# Design review: a nanobody against an ASCH domain-containing protein

Target, an ASCH domain-containing protein (possibly one domain of it): MDVWAEVEKLQGKTLKTLAQNKPFDVVLVGTQRVIVRPHVRGVERPIRREAIEDAFGELAMRGELTRSEIQERYSNFNPAYVAAILAALPGVTYSLNPIRLRHQAAR

Starting binder, a 116-residue nanobody: EVQLVESGGGLVQAGGSLGLSCSASGLTSNTAYIGWYRQAPGKQREFVARIFNSGKIDYADTVKGRFTISRDNAKNTVYLQMNSLKPEDTAVYYCSSVNRDADYYWGQGTLVTVSS

Backbone model:
């Protein structure tokens, strides 16, 4: 999967965080980062491309990844948005309590 | 080189109106959108409104219905009409252009003070 090409398809869409269901816009997907904007607080958040690609790489390798692992390893300040973005990608599902992403490598 | 210059700030009474202008130069086909942001003392800079090259417009919920963003392509100028102003609208207002690489370019800002 070309992870960034799939992330680019999210540009202009509104996603929701996985546990609290809070809406945020995917404002712009750039070459080095994605800009998200939560609807409630208007502070835009740039998220580095490598944070998303590296988190997906671990998810694909292990078949699963938690929000806590994303926070510890890839995105200290924006783990909820990274998790929601990954969950919107093809072949990714999730469960709650705790937030756990899963990836089916088929297709 | 991208340069953004805001103008139109000043003192206005609550309930009043004020129009801001952002004169942009050096924009390229790589520009994705131009927007307005504001920063009150001791607060983080927050999004107010943006207009994409496509003409799509987004507003922050706190200004929706009161503020209007518009663009005059012939003048490379973006406007923010602010109506029904409240003391909590007091801030330095910044114009910003954002390119397809998600790089921000900022003006120096213009102060808007809304008195009660």
């Amino acid at each position: 999967m070309d992870v960034w090409a799939e992330v680019e398809k999210l540009q202009g869409k509104t996603l929701k965080t996985l546990a609290q269901n809070k809406p945020f816009d995917v404002v712009l997907v750039g070459t080095q980062r994605v800009i998200v904007r939560p609807h409630v607080r208007g502070v835009e958040r740039p998220i580095r491309r490598e944070a998303i690609e590296d988190a997906f790489g671990e998810l694909a390798m292990r078949g699963e990844l938690t929000r806590s692992e994303i926070q510890e390893r890839y995105s200290n300040f924006n783990p909820a948005y990274v998790a929601a973005i990954l969950a919107a990608l093809p072949g990714v599902t999730y469960s709650l309590n705790p937030i756990r992403l899963r990836h089916q490598a088929a297709r | 080189e991208v340069q953004l210059v805001e103008s139109g700030g000043g003192l206005v009474q609550a309930g009043g109106s004020l129009g801001l202008s952002c004169s942009a130069s050096g924009l390229t086909s790589n520009t994705a959108y131009i927007g307005w942001y504001r920063q009150a003392p001791g607060k983080q800079r927050e999004f107010v409104a943006r207009i994409f090259n496509s003409g799509k417009i987004d507003y922050a919920d706190t200004v929706k219905g009161r503020f209007t963003i518009s663009r005059d392509n012939a003048k490379n100028t973006v406007y923010l009409q602010m109506n029904s102003l409240k003391p909590e609208d007091t801030a330095v207002y910044y114009c910003s252009s954002v390119n397809r690489d998600a790089d921000y370019y900022w003006g120096q800002g213009t102060l808007v003070t809304v008195s009660s």

The target site comprised strand residues V27, L28, R33, I35 and R37, and loop residues Q11, G30, T31, Q32 and R41 through E44. Initially, the binder's CDR1 lay against V27 and L28, its CDR3 ran past T31, R33 and I35, and its framework met R37, G42 and V43. Binder Y37, R50 and Y104 converged on target E44.

Numbering is sequential along each chain, with no antibody scheme applied. All structures and changes in binding were computed, and none was checked by experiment. Each round edited the best binder so far, called the template, and was compared with it.

## CDR loops and the target's strands

Round 1 made Y59W+Y104L, and the modelled interface deteriorated sharply. No reliable pose emerged. In the template, CDR2's Y59 had no consistent target contact, whereas CDR3's Y104 rested on target I35 and hydrogen-bonded to E44. Leucine cannot make that bond, though this pair could not assign the blame.

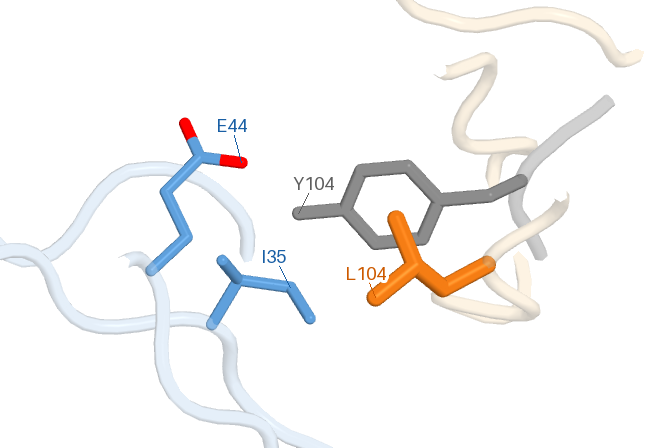
Y104L beside target I35 and E44, with the old side chain gray, the new one orange and target residues blue. Only one of the repeated predictions is pictured each time, with dashes for its possible hydrogen bonds; some don't hold up in repeat predictions, and the text doesn't count them.

Round 2 introduced A32K in CDR1, giving a better predicted binder and a new template. Like alanine, lysine leaned on target L28, perhaps offering more surface through its long hydrocarbon stem. Elsewhere, binder F47 gained packing against target E44, and binder D101 against target Q32.

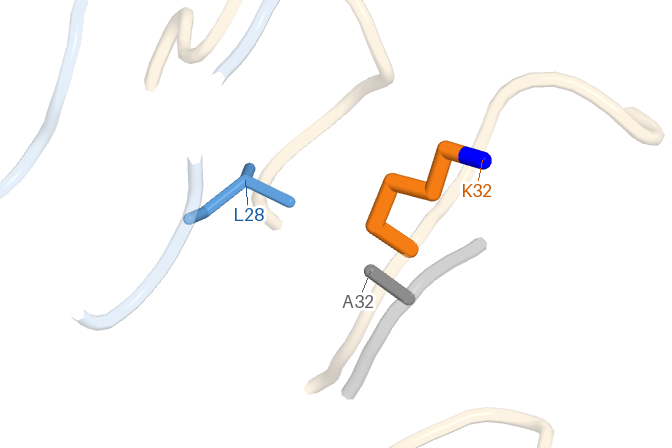
A32K and target L28.

With Y33F in round 3, the modelled interface improved, and the edit was kept. Either ring at this CDR1 position lay against target V27 and L28, so the contacts did not explain the gain. Tyrosine's hydroxyl may have been unwelcome beside these nonpolar side chains.

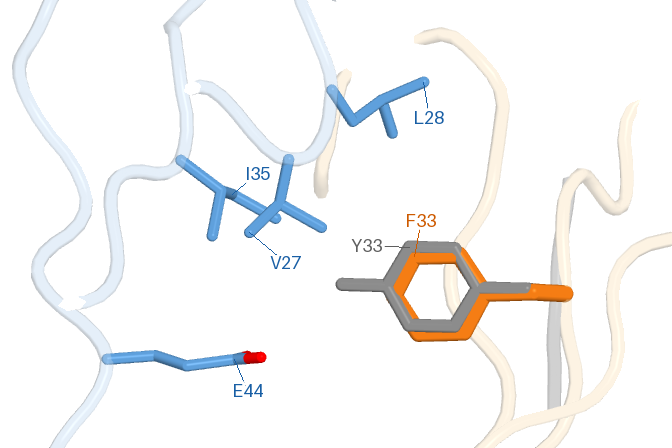
Y33F among target V27, L28, I35 and E44.

## CDR3 and the target's T31–I35 stretch

In round 4, D101N+A102G left the predicted binding essentially unchanged, and the template stayed. Asparagine kept the hydrogen bond to target T31 and added backbone pairing with Q32 and R33. Glycine gave up alanine's packing on target R33 and I35, while binder V98 settled against I35. Gains and losses may have cancelled.

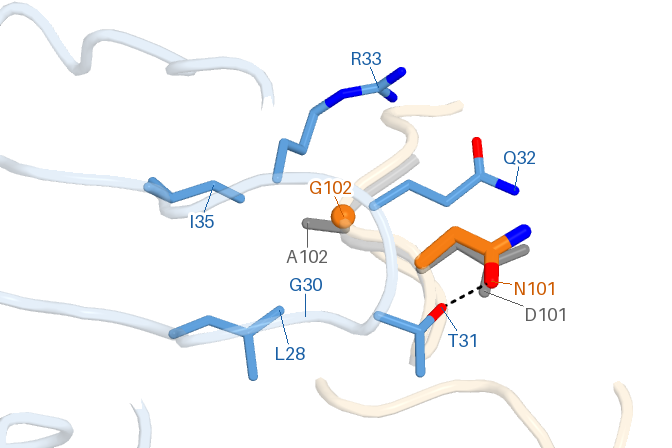
D101N+A102G along target L28, G30, T31, Q32, R33 and I35.

R100K, in round 5, performed on a par with the template in silico and was not adopted. Both residues bonded to target T31 backbone to backbone, a contact that a conservative side-chain swap would be expected to preserve.

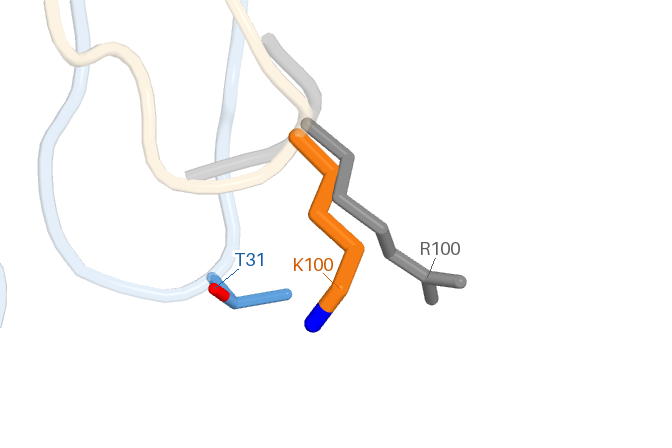
R100K next to target T31.

## The V27–L28 patch and its neighbours

Round 6 combined F52W+D103E, and the modelled interaction got stronger. Both edits entered the template. In CDR2, F52 had only grazed target V27, but the larger tryptophan covered V27 and L28, while binder F33 and R50 lost their packing on V27. In CDR3, E103 merely brushed target R33, where aspartate had formed a salt bridge. Binder D101 gained backbone pairing with that arginine, and A102 traded its bond to it for packing on target L28. Better hydrophobic coverage was a plausible cause, although neither edit was tested alone.

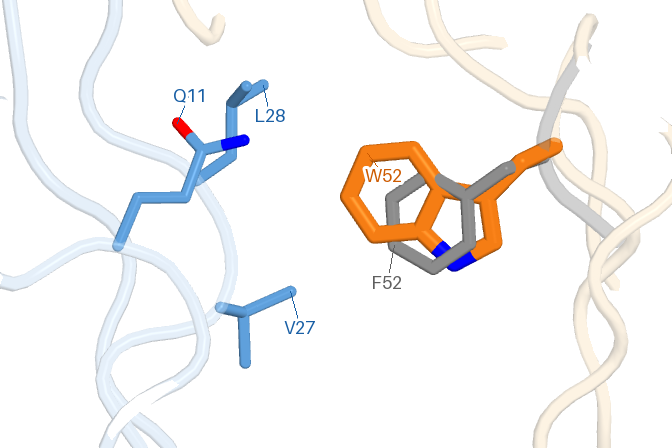
F52W with target Q11, V27 and L28.

Round 7 tried Y104L by itself and produced a far poorer predicted binder. Leucine still touched target I35, but the hydrogen bond to E44 was gone. New packing by binder V98 on target L28 and by E103 on target R33 did not compensate. The site apparently needed tyrosine's reach and hydroxyl, and this edit could have accounted for round 1.

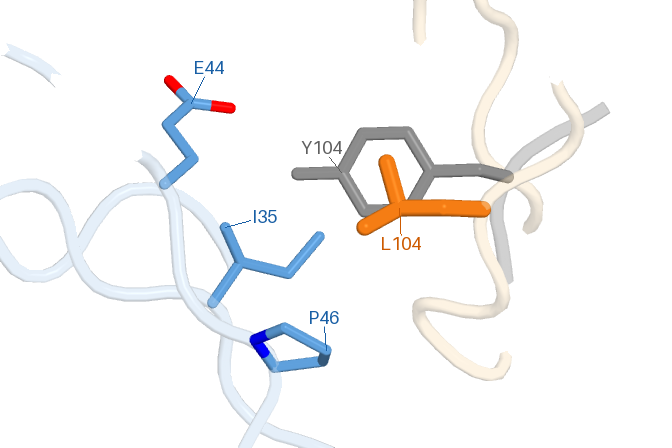
Y104L near target I35, E44 and P46.

After I57L+N99D in round 8, the modelled interface held level, so neither edit was retained. Position 57 in CDR2 stayed clear of the target, and position 99 in CDR3 only skimmed L28, suggesting that both were peripheral. Binder F33 regained packing on target V27 and E103 formed a salt bridge with target R33, without net benefit.

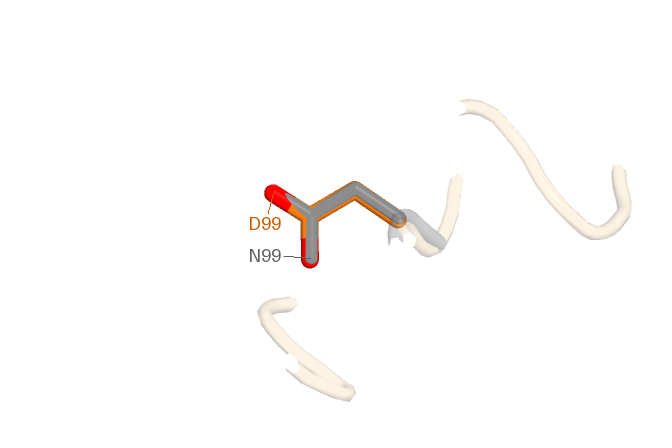
N99D, with no target residue near enough to be drawn.

## CDR3 from position 98 to 101

Round 9 paired N99S+D101G, which underperformed in silico. Serine was as marginal against target L28 as asparagine had been. Glycine kept backbone pairing with target R33 but lost D101's hydrogen bond to T31 and its packing on Q32. That made position 101 the likelier, though unproven, source of the decline.

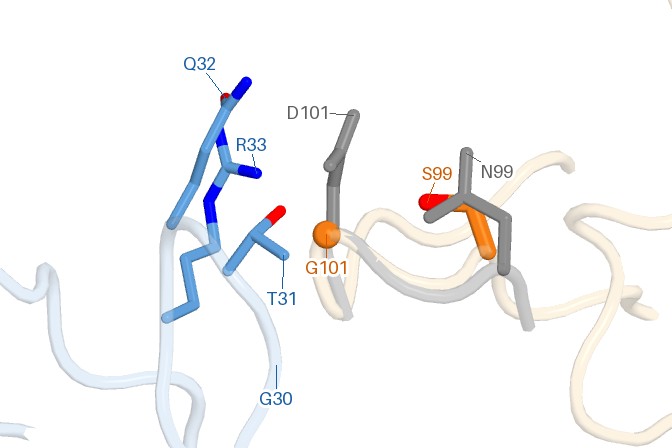
N99S+D101G by target G30, T31, Q32 and R33.

V98F followed in round 10, and the modelled interaction got much weaker. Valine had made only glancing contact with target L28 and I35, and with phenylalanine the complex could not be placed with confidence. The ring probably did not fit, so light contact was no guarantee of spare room.

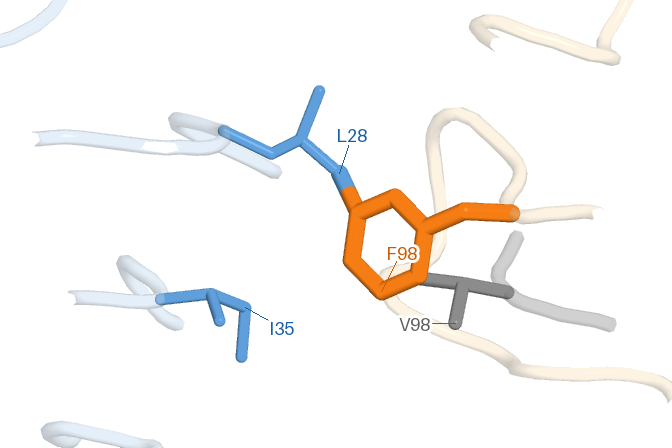
V98F with target L28 and I35.

## CDR1 beside V27 and L28

Round 11 applied the reversion F33Y, yielding a poorer predicted binder. Yet tyrosine sat more fully on target V27 and L28, which F33 by then only brushed. Binder R50 also gained packing on target V27, and Y104 on target P46. The added contacts did not explain the result, but it agreed with round 3 in favoring the ring without a hydroxyl.

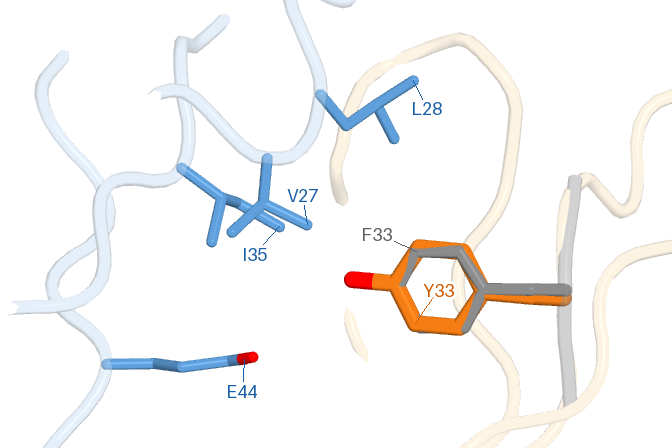
F33Y amid target V27, L28, I35 and E44.

Under K32R+F33L in round 12, the modelled interface deteriorated severely. Arginine scarcely reached target L28, where lysine had packed, and leucine had no lasting target contact. Binder A102 recovered its backbone bond to target R33, but CDR1 had largely let go of the hydrophobic patch. Either edit could have been responsible.

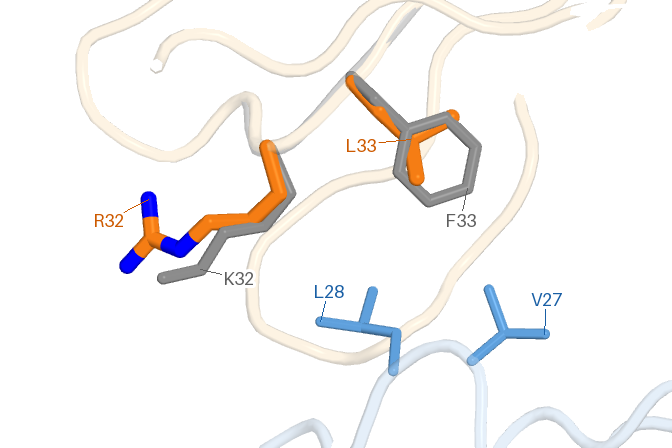
K32R+F33L facing target V27 and L28.

## Charged and polar contacts at T31, R33 and E44

Round 13 tested D101N+E103Q, and the modelled interaction got weaker. N101 held on to target T31 and Q32 but lost backbone-to-backbone pairing with R33, and binder A102 slipped off target L28. Q103 did hydrogen-bond to target R33. Still, removing both negative charges near that arginine may have cost more than the new bond supplied.

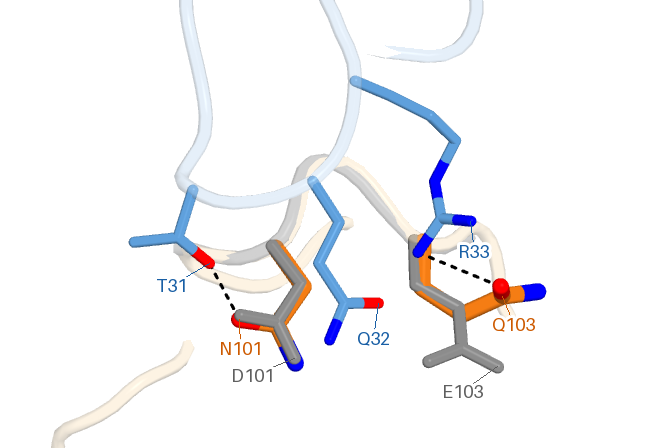
D101N+E103Q alongside target T31, Q32 and R33.

The single edit E103V underperformed in silico in round 14. Valine, like glutamate, hardly touched target R33. However, binder D101 lost its backbone pairing with that residue, and A102 lost its packing on target L28. An acid at 103 may have helped through longer-range attraction or by steadying the loop.

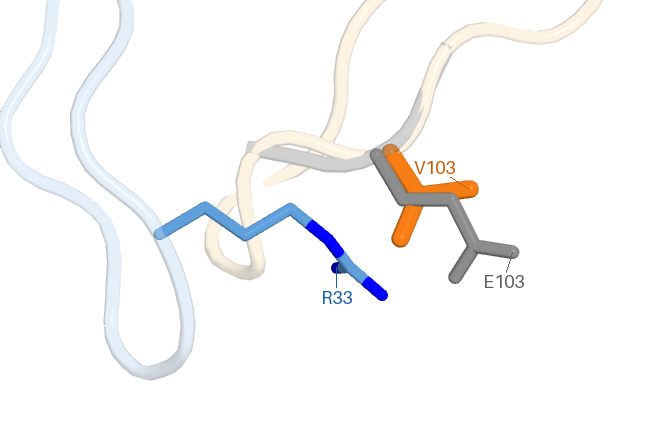
E103V opposite target R33.

Round 15 brought R50W+D101I, a much poorer predicted binder with no dependable pose. CDR2's R50 had formed a salt bridge with target E44, despite lying near the like-charged target R37, and D101 had hydrogen-bonded to target T31. The hydrophobic replacements could make neither interaction, and their effects could not be separated.

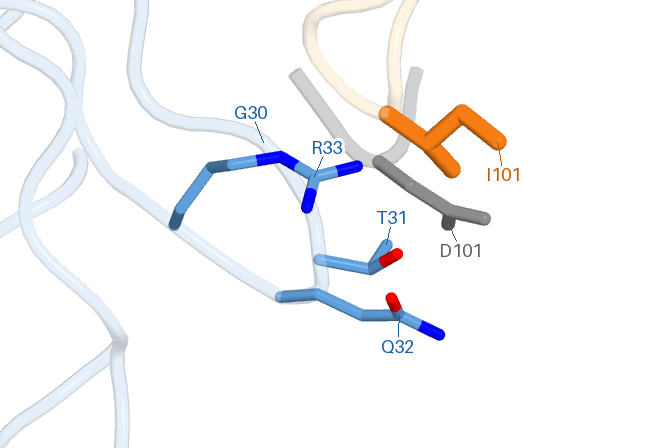
D101I with target G30, T31, Q32 and R33.

With D101N+E103D in round 16, the modelled interface neither improved nor deteriorated appreciably, and the template stood. N101 kept the bond to target T31 and paired with the backbone of Q32 and R33. D103 restored the salt bridge to target R33, while binder A102 exchanged packing on L28 for a backbone bond to that arginine. This variant differed from round 13 only at 103, which supported a preference for negative charge there.

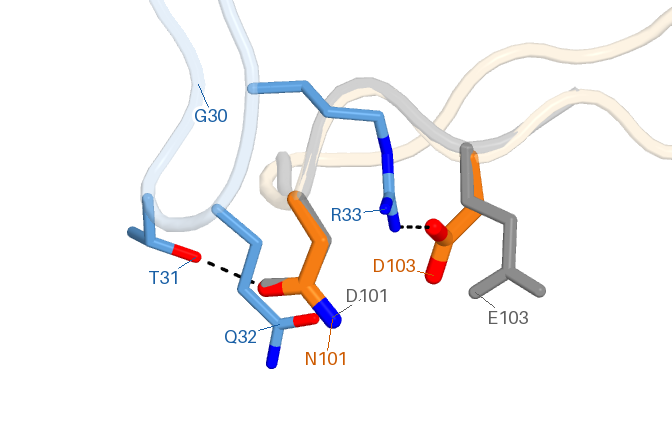
D101N+E103D against target G30, T31, Q32 and R33.

In round 17, R100L+Y104I underperformed badly in silico. The prediction gave no trustworthy pose. R100 had bound target T31 through its backbone, which leucine could in principle also do, whereas isoleucine could not replace Y104's hydrogen bond to target E44. Round 7 made the loss of tyrosine the main suspect.

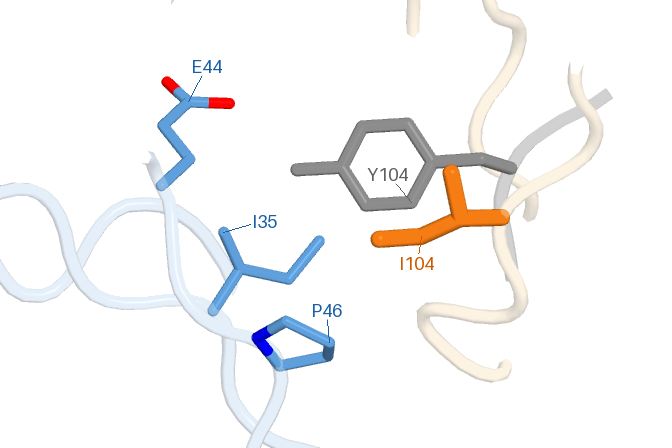
Y104I with target I35, E44 and P46.

Round 18 made F33V+R50W, and the modelled interaction weakened. Valine only grazed target L28. W50 packed against target V27 and L28, but the salt bridge to E44 was lost. Binder V98 gained packing on target L28, while K32 lost its hold on L28, W52 on V27 and F47 on E44. The new ring seemed to compete for a patch that was already covered.

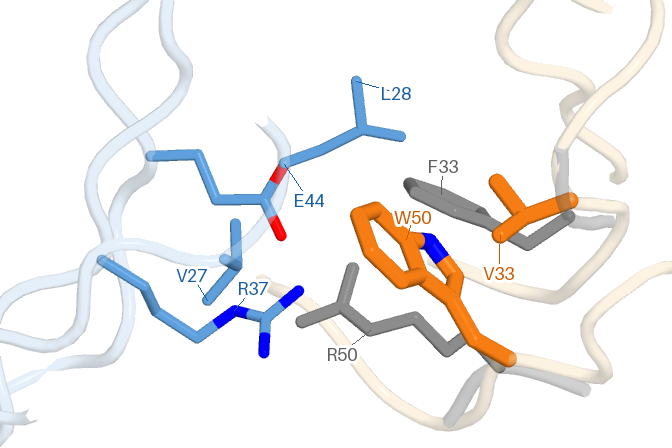
F33V+R50W with target V27, L28, R37 and E44.

## The whole interface

The best design was the template from round 6, carrying A32K+Y33F+F52W+D103E. It was a far better predicted binder than the start, with a confidently modelled interface.

Final sequence: EVQLVESGGGLVQAGGSLGLSCSASGLTSNTKFIGWYRQAPGKQREFVARIWNSGKIDYADTVKGRFTISRDNAKNTVYLQMNSLKPEDTAVYYCSSVNRDAEYYWGQGTLVTVSS

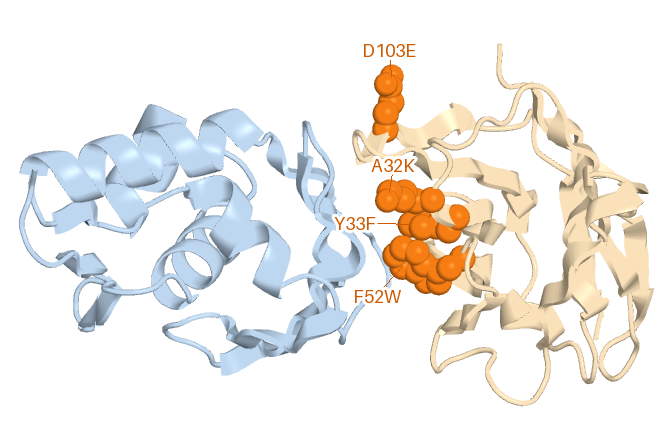
The final complex, with the target pale blue, the binder pale orange and side chains that differ from the start as orange spheres.

At target V27 and L28, the predictions favored nonpolar cover from binder W52 and the stem of K32, with phenylalanine preferred to tyrosine at binder position 33. Around target E44 they favored polar partners: binder Y37, R50 and especially Y104, which also rested on target I35. Framework Q44 and F47, never edited, covered target V43 and R37 respectively.

Along target T31 to I35, the predictions favored CDR3 backbone hydrogen bonds, a small hydrogen-bonding side chain at 101 (aspartate or asparagine), a compact residue at 102 and an acid at 103. They argued against aliphatic replacements for Y104, a bulky ring at 98 and neutral residues at 103. On the less direct evidence of paired edits, they also disfavored tryptophan at 50, glycine or isoleucine at 101, and aliphatic residues at binder position 33.